Student: The target is a DUF2384 domain-containing protein: MSVSFDTVRSLRKLVRLKLGATELERAYLNAPQTALGDRSPQEILERRDFYEIMRLSVMVSSMSPPNHSDTQAA

The starting antibody Fv, numbered sequentially along each chain, is: VH: QVQLVQSGAEVKKPGASVKVSCKASGYTFTDEAMHWVRQAPGQGLEWMGRILPWDGDTKYAPRLQDRVTMTRDTSTSTVYMELSSLRSEDTAVYYCARVDPGQIHIAYWGQGTTVTVSS VL: DVVMTQSPLSLPVTLGQPASISCKSSQSLLDSEGDNDLNWFQQRPGQSPRRLIYEASNRASGVPDRFSGSGSGTDFTLKISRVEAEDVGVYYCMQSNQVPYTFGQGTRLEIK

The predicted pose of the binder on its target:
């Protein structure tokens, strides 16, 4: 089962919003993760498999801010 | 018809705080990021930060991070920007601005809120 | 912080003639998909800013086709093919490649 390219594009943009910088987005997208079966988020996005994309989407939506202090979060 | 309606003008003294509201309508409030940008009289634009309404996640400009707090109320579809320890250089028009659906780029702007800081 | 530099800062133009505004960034604005995180806004006198161009070259909905954007990496250009009276205002570029988002100084377009 394959998800649309628009869904992949939206998820990439969410990663960027959560991380705040293209350099951080690139690092995240290219890093293999155990939770993704040792695939990188970029590999998941290229495969567009429904279940893999849903798992990645949950991970990104739950992502904590990577900035200077958790105590500044509203 | 996306609408961002901001609270009215404020006059404050140095050292005070101001809290500006931005009520959103015409779309699902929790779907899109909201940004704040200010413009001092006769000056250019300065990005202050953004809030993600679905989880409250914030990022602030480093110059302001010690003084700015952004919050939201999903039940009223409203975001707030609070700036503390006001100085005369904080006199500006403050804008809330929303991104396009599924994008990171600022697209729609509120009408602006004038905040004047004077002794 | 990414520094955005616009030129010229003042741009007098004769009605019906073309106008061109340059915006240069202190570092590349290319994102992970190869899109440029460069935006153009118009601010008419007494109004809120209005988006003209996103991703360097995509015209926003409702923006006349006489406005076009081009460029990549660090060098970007906004062009107006034929200036009309309603185009008077200040034009800003903004990068959204990384926080804090930063704006150029603005270019004031005037009819001479």
């Amino acid at each position: 089962m394959s998800v649309s390219f628009d869904t992949v594009r939206s998820l990439r943009k969410l990663v960027r919003l959560k991380l705040g910088a293209t350099e951080l987005e690139r690092a995240y997208l290219n890093a293999p993760q155990t939770a993704l079966g040792d695939r990188s988020p970029q590999e998941i996005l290229e495969r567009r498999d429904f279940y893999e994309i849903m798992r990645l989407s949950v991970m990104v939506s739950s992502m904590s801010p990577p900035n200077h202090s958790d105590t500044q979060a509203a | 018809q996306v609408q961002l309606v901001q609270s009215g003008a404020e006059v404050k003294k140095p050292g005070a705080s101001v809290k500006v509201s931005c009520k959103a309508s015409g779309y699902t409030f929790t779907d899109e990021a909201m940004h704040w940008v200010r413009q001092a009289p006769g000056q250019g634009l300065e990005w202050m930060g953004r809030i993600l309404p679905w989880d409250g996640d914030t990022k602030y400009a480093p110059r302001l991070q010690d003084r700015v707090t952004m919050t939201r109320d999903t039940s009223t579809s409203t975001v707030y920007m609070e700036l503390s320890s006001l100085r005369s250089e904080d006199t500006a028009v403050y804008y809330c601005a929303r991104v396009d659906p599924g994008q990171i780029h600022i697209a729609y702007w509120g009408q602006g809120t004038t905040v004047t800081v004077s002794s | 912080d990414v520094v955005m530099t616009q030129s010229p800062l003042s741009l007098p133009v004769t009605l019906g003639q073309p106008a061109s505004i340059s915006c240069k960034s202190s570092q590349s604005l290319l994102d992970s998909e190869g899109d440029n995180d460069l935006n153009w806004f118009q601010q008419r006198p007494g109004q809120s800013p209005r988006r003209l161009i996103y991703e360097a070259s995509n015209r926003a909905s409702g923006v006349p086709d006489r406005f076009s954007g081009s460029g990549s990496g660090t060098d970007f250009t906004l062009k107006i093919s034929r200036v009309e009276a309603e185009d008077v205002g200040v034009y800003y570029c903004m990068q959204s490649n990384q926080v804090p988002y930063t704006f150029g100084q603005g270019t004031r377009l005037e009819i001479k």

Tutor: All structures and binding effects here are computed predictions, not laboratory measurements.

Student: The first step is D to A at position L:37, a light-chain aspartate that forms a salt bridge with the target's R16. Does it do anything to binding?

Tutor: Yes, it weakens predicted binding, and no reliable pose emerges. Alanine probably leaves R16 short of a negative partner.

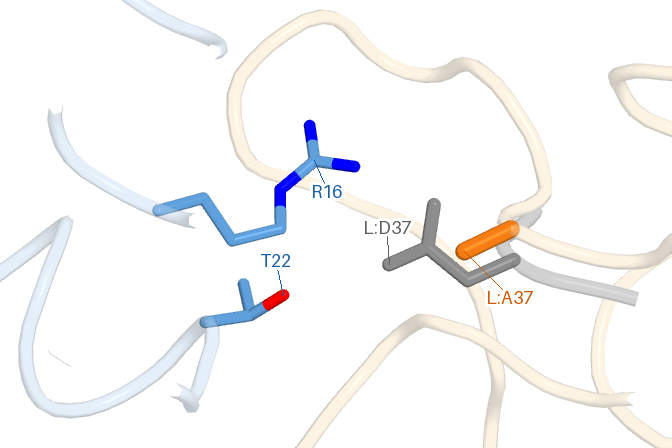
D to A at position L:37 beside target R16 and T22, with the old side chain gray, the new one orange and target residues blue. The close-ups each come from a single predicted structure, whose polar contacts are dashed; the text follows the consensus of the predictions, so the two can differ.

Student: H:G102 grazes target S10 and K13, while H:Q103 grazes R9 and K13. Should G to A at position H:102 with Q to Y at position H:103 be avoided?

Tutor: Yes, predicted binding drops, and the pose is uncertain. The loop may lack room for larger side chains, but neither mutation can be blamed alone.

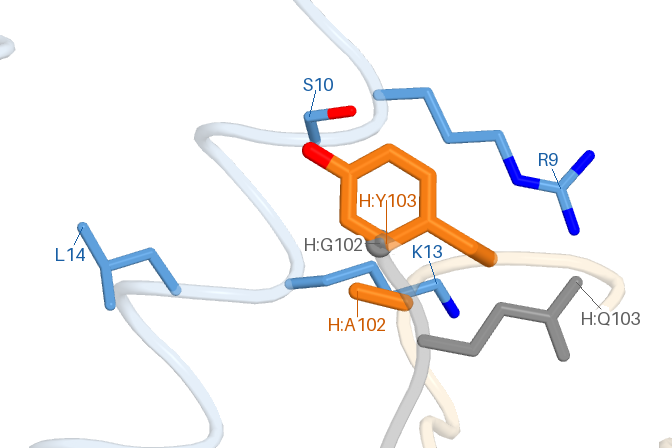
G to A at position H:102 and Q to Y at position H:103, overlaid on the earlier pose near target R9, S10, K13 and L14.

Student: H:W54 rests against target L14, and L:N97 hydrogen-bonds with target R16 and T22. With W to A at position H:54 and N to D at position L:97, would the complex be more or less stable?

Tutor: More stable, by prediction, so this becomes the current lead. The pose shifts, H:A54 has no lasting contact, and L:D97 keeps the bonds to T22. A negative charge may suit the area around R16, though either mutation could be responsible.

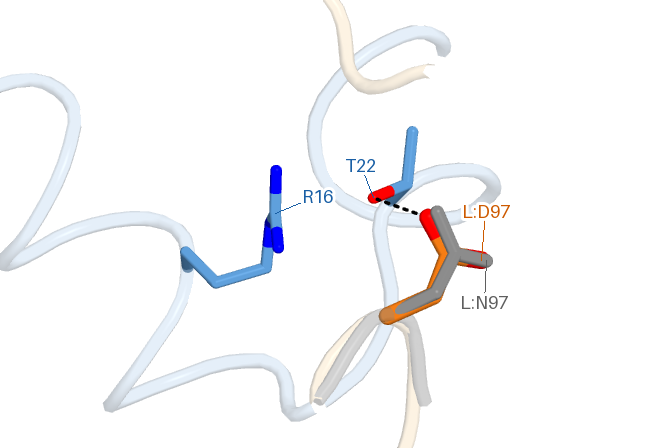
N to D at position L:97, with target R16 and T22.

Student: In the current lead, L:D31 forms a salt bridge with target R16. Does D to K at position L:31 affect binding at all?

Tutor: Yes, it greatly weakens predicted binding, leaving no dependable pose. Lysine probably turns an attraction to the arginine into repulsion.

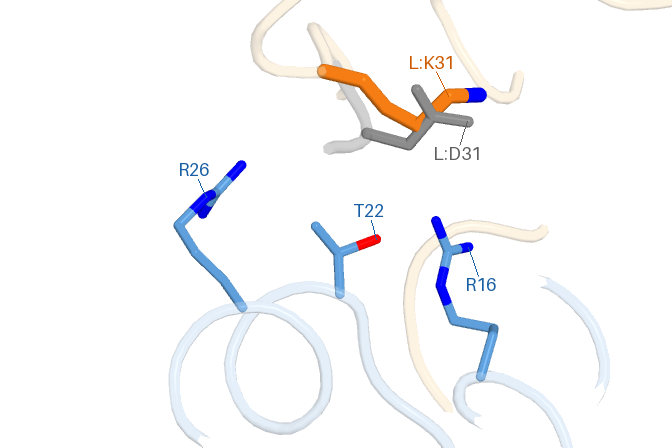
D to K at position L:31, overlaid on the earlier pose near target R16, T22 and R26.

Student: Should D to Y at position L:31, replacing that same partner of R16, be avoided?

Tutor: Yes, predicted binding falls sharply, again without a clear pose. Since both a neutral and a positive replacement suffer, losing the small acidic side chain is the likely common cause.

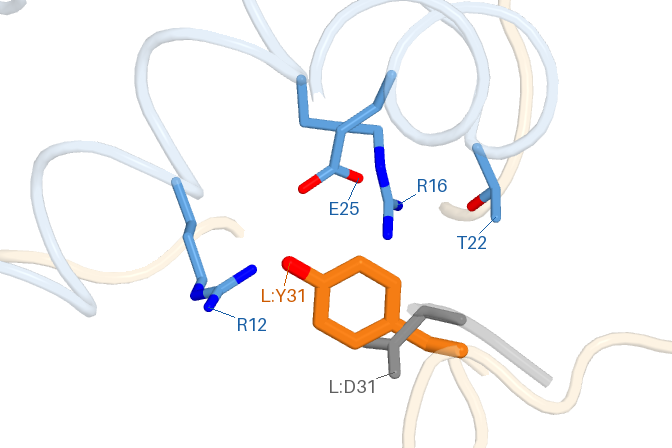
D to Y at position L:31, overlaid on the earlier pose near target R12, R16, T22 and E25.

Student: L:Y101 only brushes target L17. Would Y to F at position L:101 make the complex more or less stable?

Tutor: Less stable, in the model. L:F101 holds no consistent contact, although H:Q103 gains a backbone hydrogen bond to target K13. The missing hydroxyl may matter, but the contacts don't explain the decline.

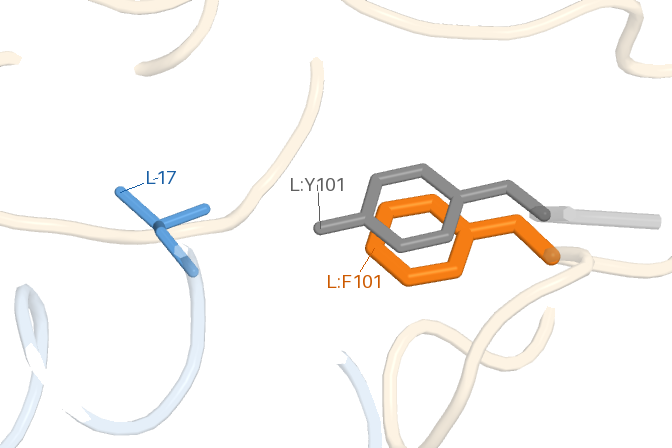
Y to F at position L:101, with target L17.

Student: L:S32 hydrogen-bonds to target E25. Does S to L at position L:32 do anything to binding?

Tutor: Yes, it strengthens predicted binding and joins the current lead. Leucine lies against target T22, E25 and R26, whose side chains offer carbon surfaces despite being polar. That packing seems to outweigh losing the serine's bond, the contacts of L:E33 with target R12, and one backbone bond from L:D97 to T22.

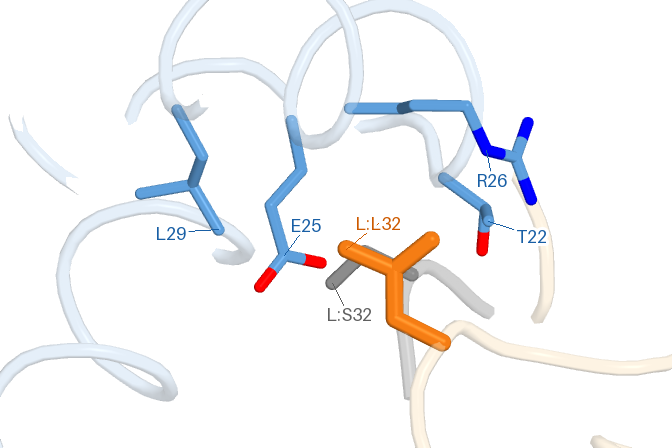
S to L at position L:32, with target T22, E25, R26 and L29.

Student: L:D37 still pairs with target R16. Should D to Y at position L:37 be avoided?

Tutor: Yes, expected binding drops steeply, and the binder cannot be placed reliably. Alanine and tyrosine both remove the charge, which suggests the salt bridge matters. The ring may also crowd the site.

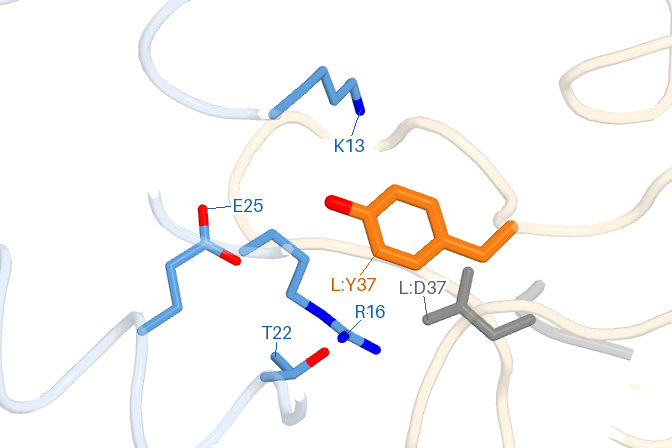
D to Y at position L:37, with target K13, R16, T22 and E25.

Student: H:D55 makes a salt bridge with target K18, and L:L30 lightly touches target T22. With D to G at position H:55 and L to G at position L:30, is the complex more or less stable?

Tutor: Far less stable, by prediction, with no trustworthy pose. Losing the charge pair could hurt, as could loosening two loops with glycine. This step can't separate those effects.

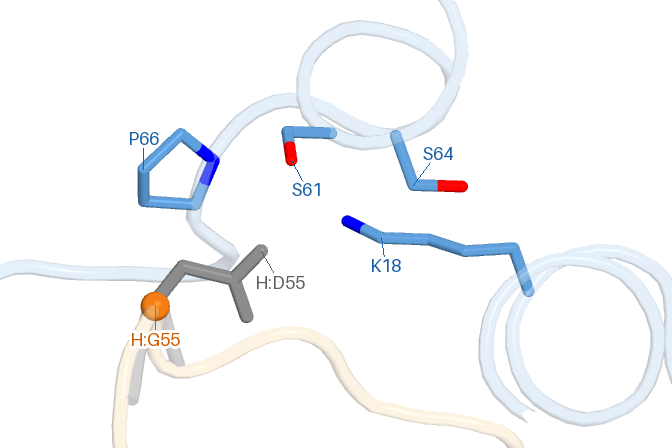
D to G at position H:55, overlaid on the earlier pose near target K18, S61, S64 and P66.

Student: Does L to N at position L:30 alone, at that light contact with T22, change binding?

Tutor: Yes, modelled binding weakens. Asparagine still just skims T22, while H:I104 gains packing against target K13 and L:D97 regains a backbone bond to T22. These contacts don't account for the loss; perhaps leucine supports the loop's shape.

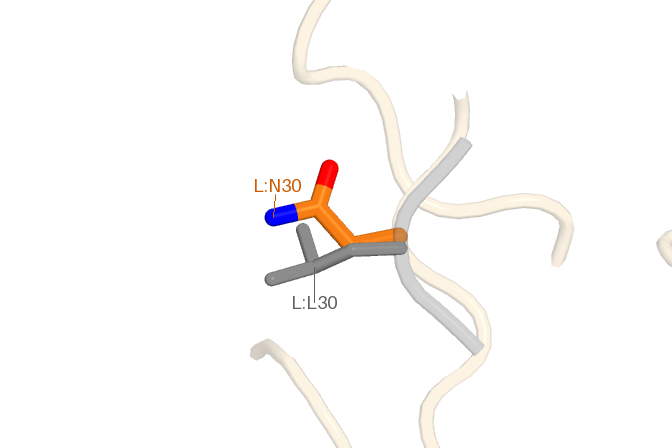
L to N at position L:30, with no target residue near enough to draw.

Student: H:D31 grazes target K13, and H:E32 forms a salt bridge with it. Should D to T at position H:31 with E to K at position H:32 be avoided?

Tutor: Yes, predicted binding drops. The pose moves, and neither new residue keeps hold of the target. Removing two acids and adding a positive charge near K13 is plausibly unfavorable, though each mutation's share is unknown.

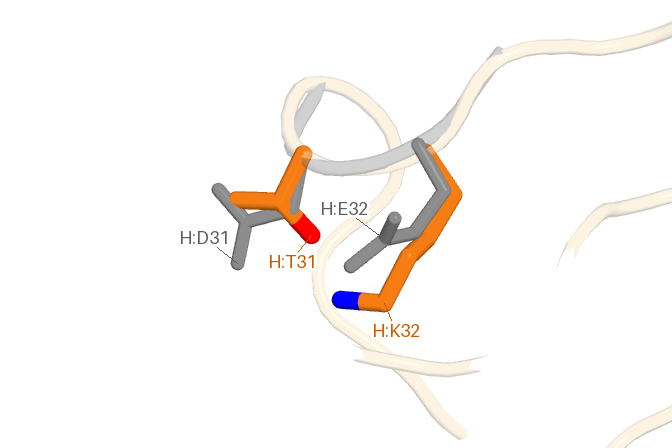
D to T at position H:31 and E to K at position H:32, with the old binder overlaid on the new pose and no target residue near enough to draw.

Student: L:D97 now hydrogen-bonds with target R16 and T22 and also forms a salt bridge with R16. Would D to Y at position L:97 leave the complex more or less stable?

Tutor: Much less stable, in the model. In a shifted pose, tyrosine sits against T22, makes a backbone bond to it and hydrogen-bonds to target E23, but no longer engages R16. Elsewhere, H:I104, L:D31 and L:E33 gain contacts with target K13, R16 and R12, respectively, while H:L52 loses its packing on target L17 and H:K59 on G20. The gains apparently cannot replace a compact acid linking R16 and T22.

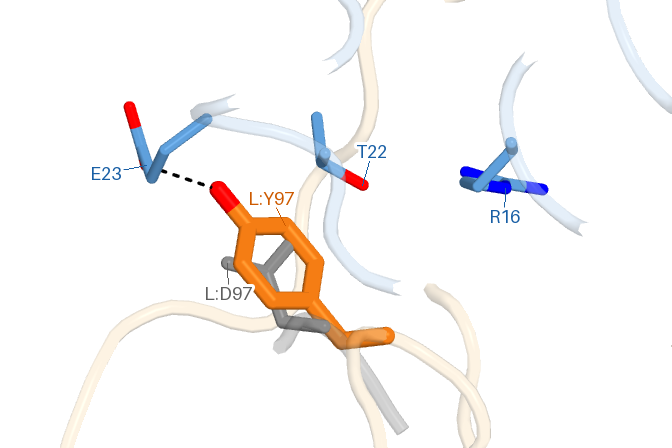
D to Y at position L:97, with target R16, T22 and E23.

Student: L:S96 makes a backbone hydrogen bond to target R16. Does S to D at position L:96 affect binding at all?

Tutor: Yes, it strengthens predicted binding and enters the current lead. Aspartate keeps the same backbone bond, so no new contact explains the gain. Extra negative charge may attract this basic patch from a distance.

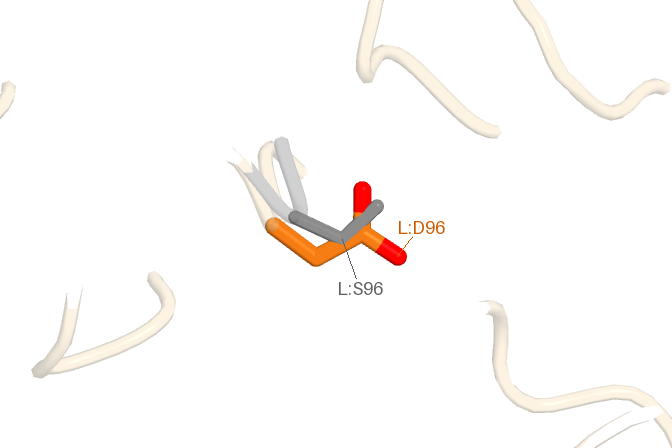
S to D at position L:96, with no target residue near enough to draw.

Student: H:V99 has no persistent contact with the target. Should V to N at position H:99 be avoided?

Tutor: No, it boosts predicted binding, and the current lead takes it on. Asparagine just reaches target L17, which hardly explains the improvement. Its amide might help arrange the loop.

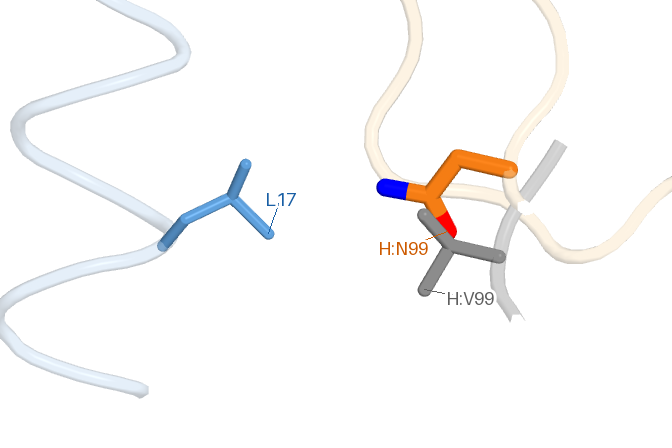
V to N at position H:99, with target L17.

Student: H:R50 hydrogen-bonds to the backbone of target L17, a residue that L:Y101 brushes. With R to K at position H:50 and Y to A at position L:101, would the complex be more or less stable?

Tutor: Far less stable, by prediction, and the pose is unresolved. Lysine keeps the charge but lacks arginine's reach and bonding geometry, while alanine may leave a cavity. Either or both could be the cause.

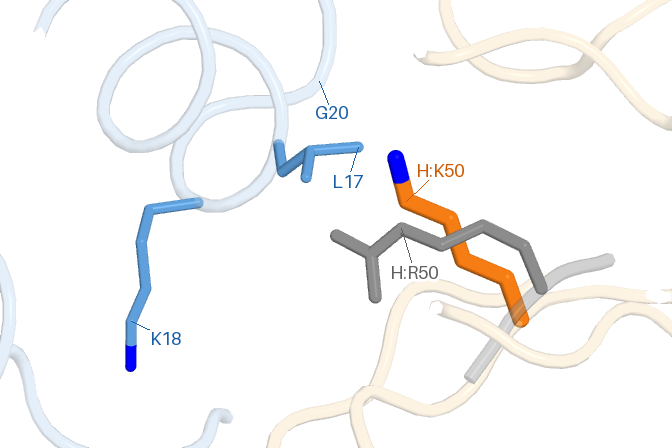
R to K at position H:50, with target L17, K18 and G20.

Student: Which design is best overall?

Tutor: The current lead, which is: VH: QVQLVQSGAEVKKPGASVKVSCKASGYTFTDEAMHWVRQAPGQGLEWMGRILPADGDTKYAPRLQDRVTMTRDTSTSTVYMELSSLRSEDTAVYYCARNDPGQIHIAYWGQGTTVTVSS VL: DVVMTQSPLSLPVTLGQPASISCKSSQSLLDLEGDNDLNWFQQRPGQSPRRLIYEASNRASGVPDRFSGSGSGTDFTLKISRVEAEDVGVYYCMQDDQVPYTFGQGTRLEIK

It carries W to A at position H:54, V to N at position H:99, S to L at position L:32, S to D at position L:96 and N to D at position L:97. It is predicted to bind far better than the starting design, and its interface is modelled with confidence.

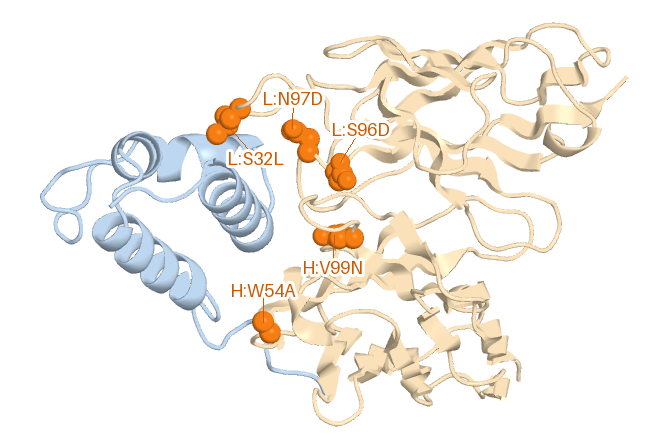
The whole final complex, with the target pale blue, the binder pale orange and side chains that differ from the start as orange spheres.

Student: What does this target want from a binder?

Tutor: The predictions favor acidic residues facing its basic helix, especially around target R16. That means aspartates at L:37 and L:97 for salt bridges, with others at L:31 and L:96. They also favor leucine at L:32, against target T22, E25 and R26, and, for less clear reasons, asparagine at H:99.

Other contacts carry the final interface without being tested singly. L:E33 pairs with target R12 and H:D55 with target K18. The hydrophobic H:L52 and H:I104 cover target L17, while H:R50, H:K59 and L:V99 hydrogen-bond to the target backbone at L17, K18 and G20.

The predictions argue against removing or reversing the negative charges near R16, or swapping them for aromatic rings. They also favor keeping leucine at L:30 and tyrosine at L:101, since a residue that scarcely meets the target can still be costly to replace.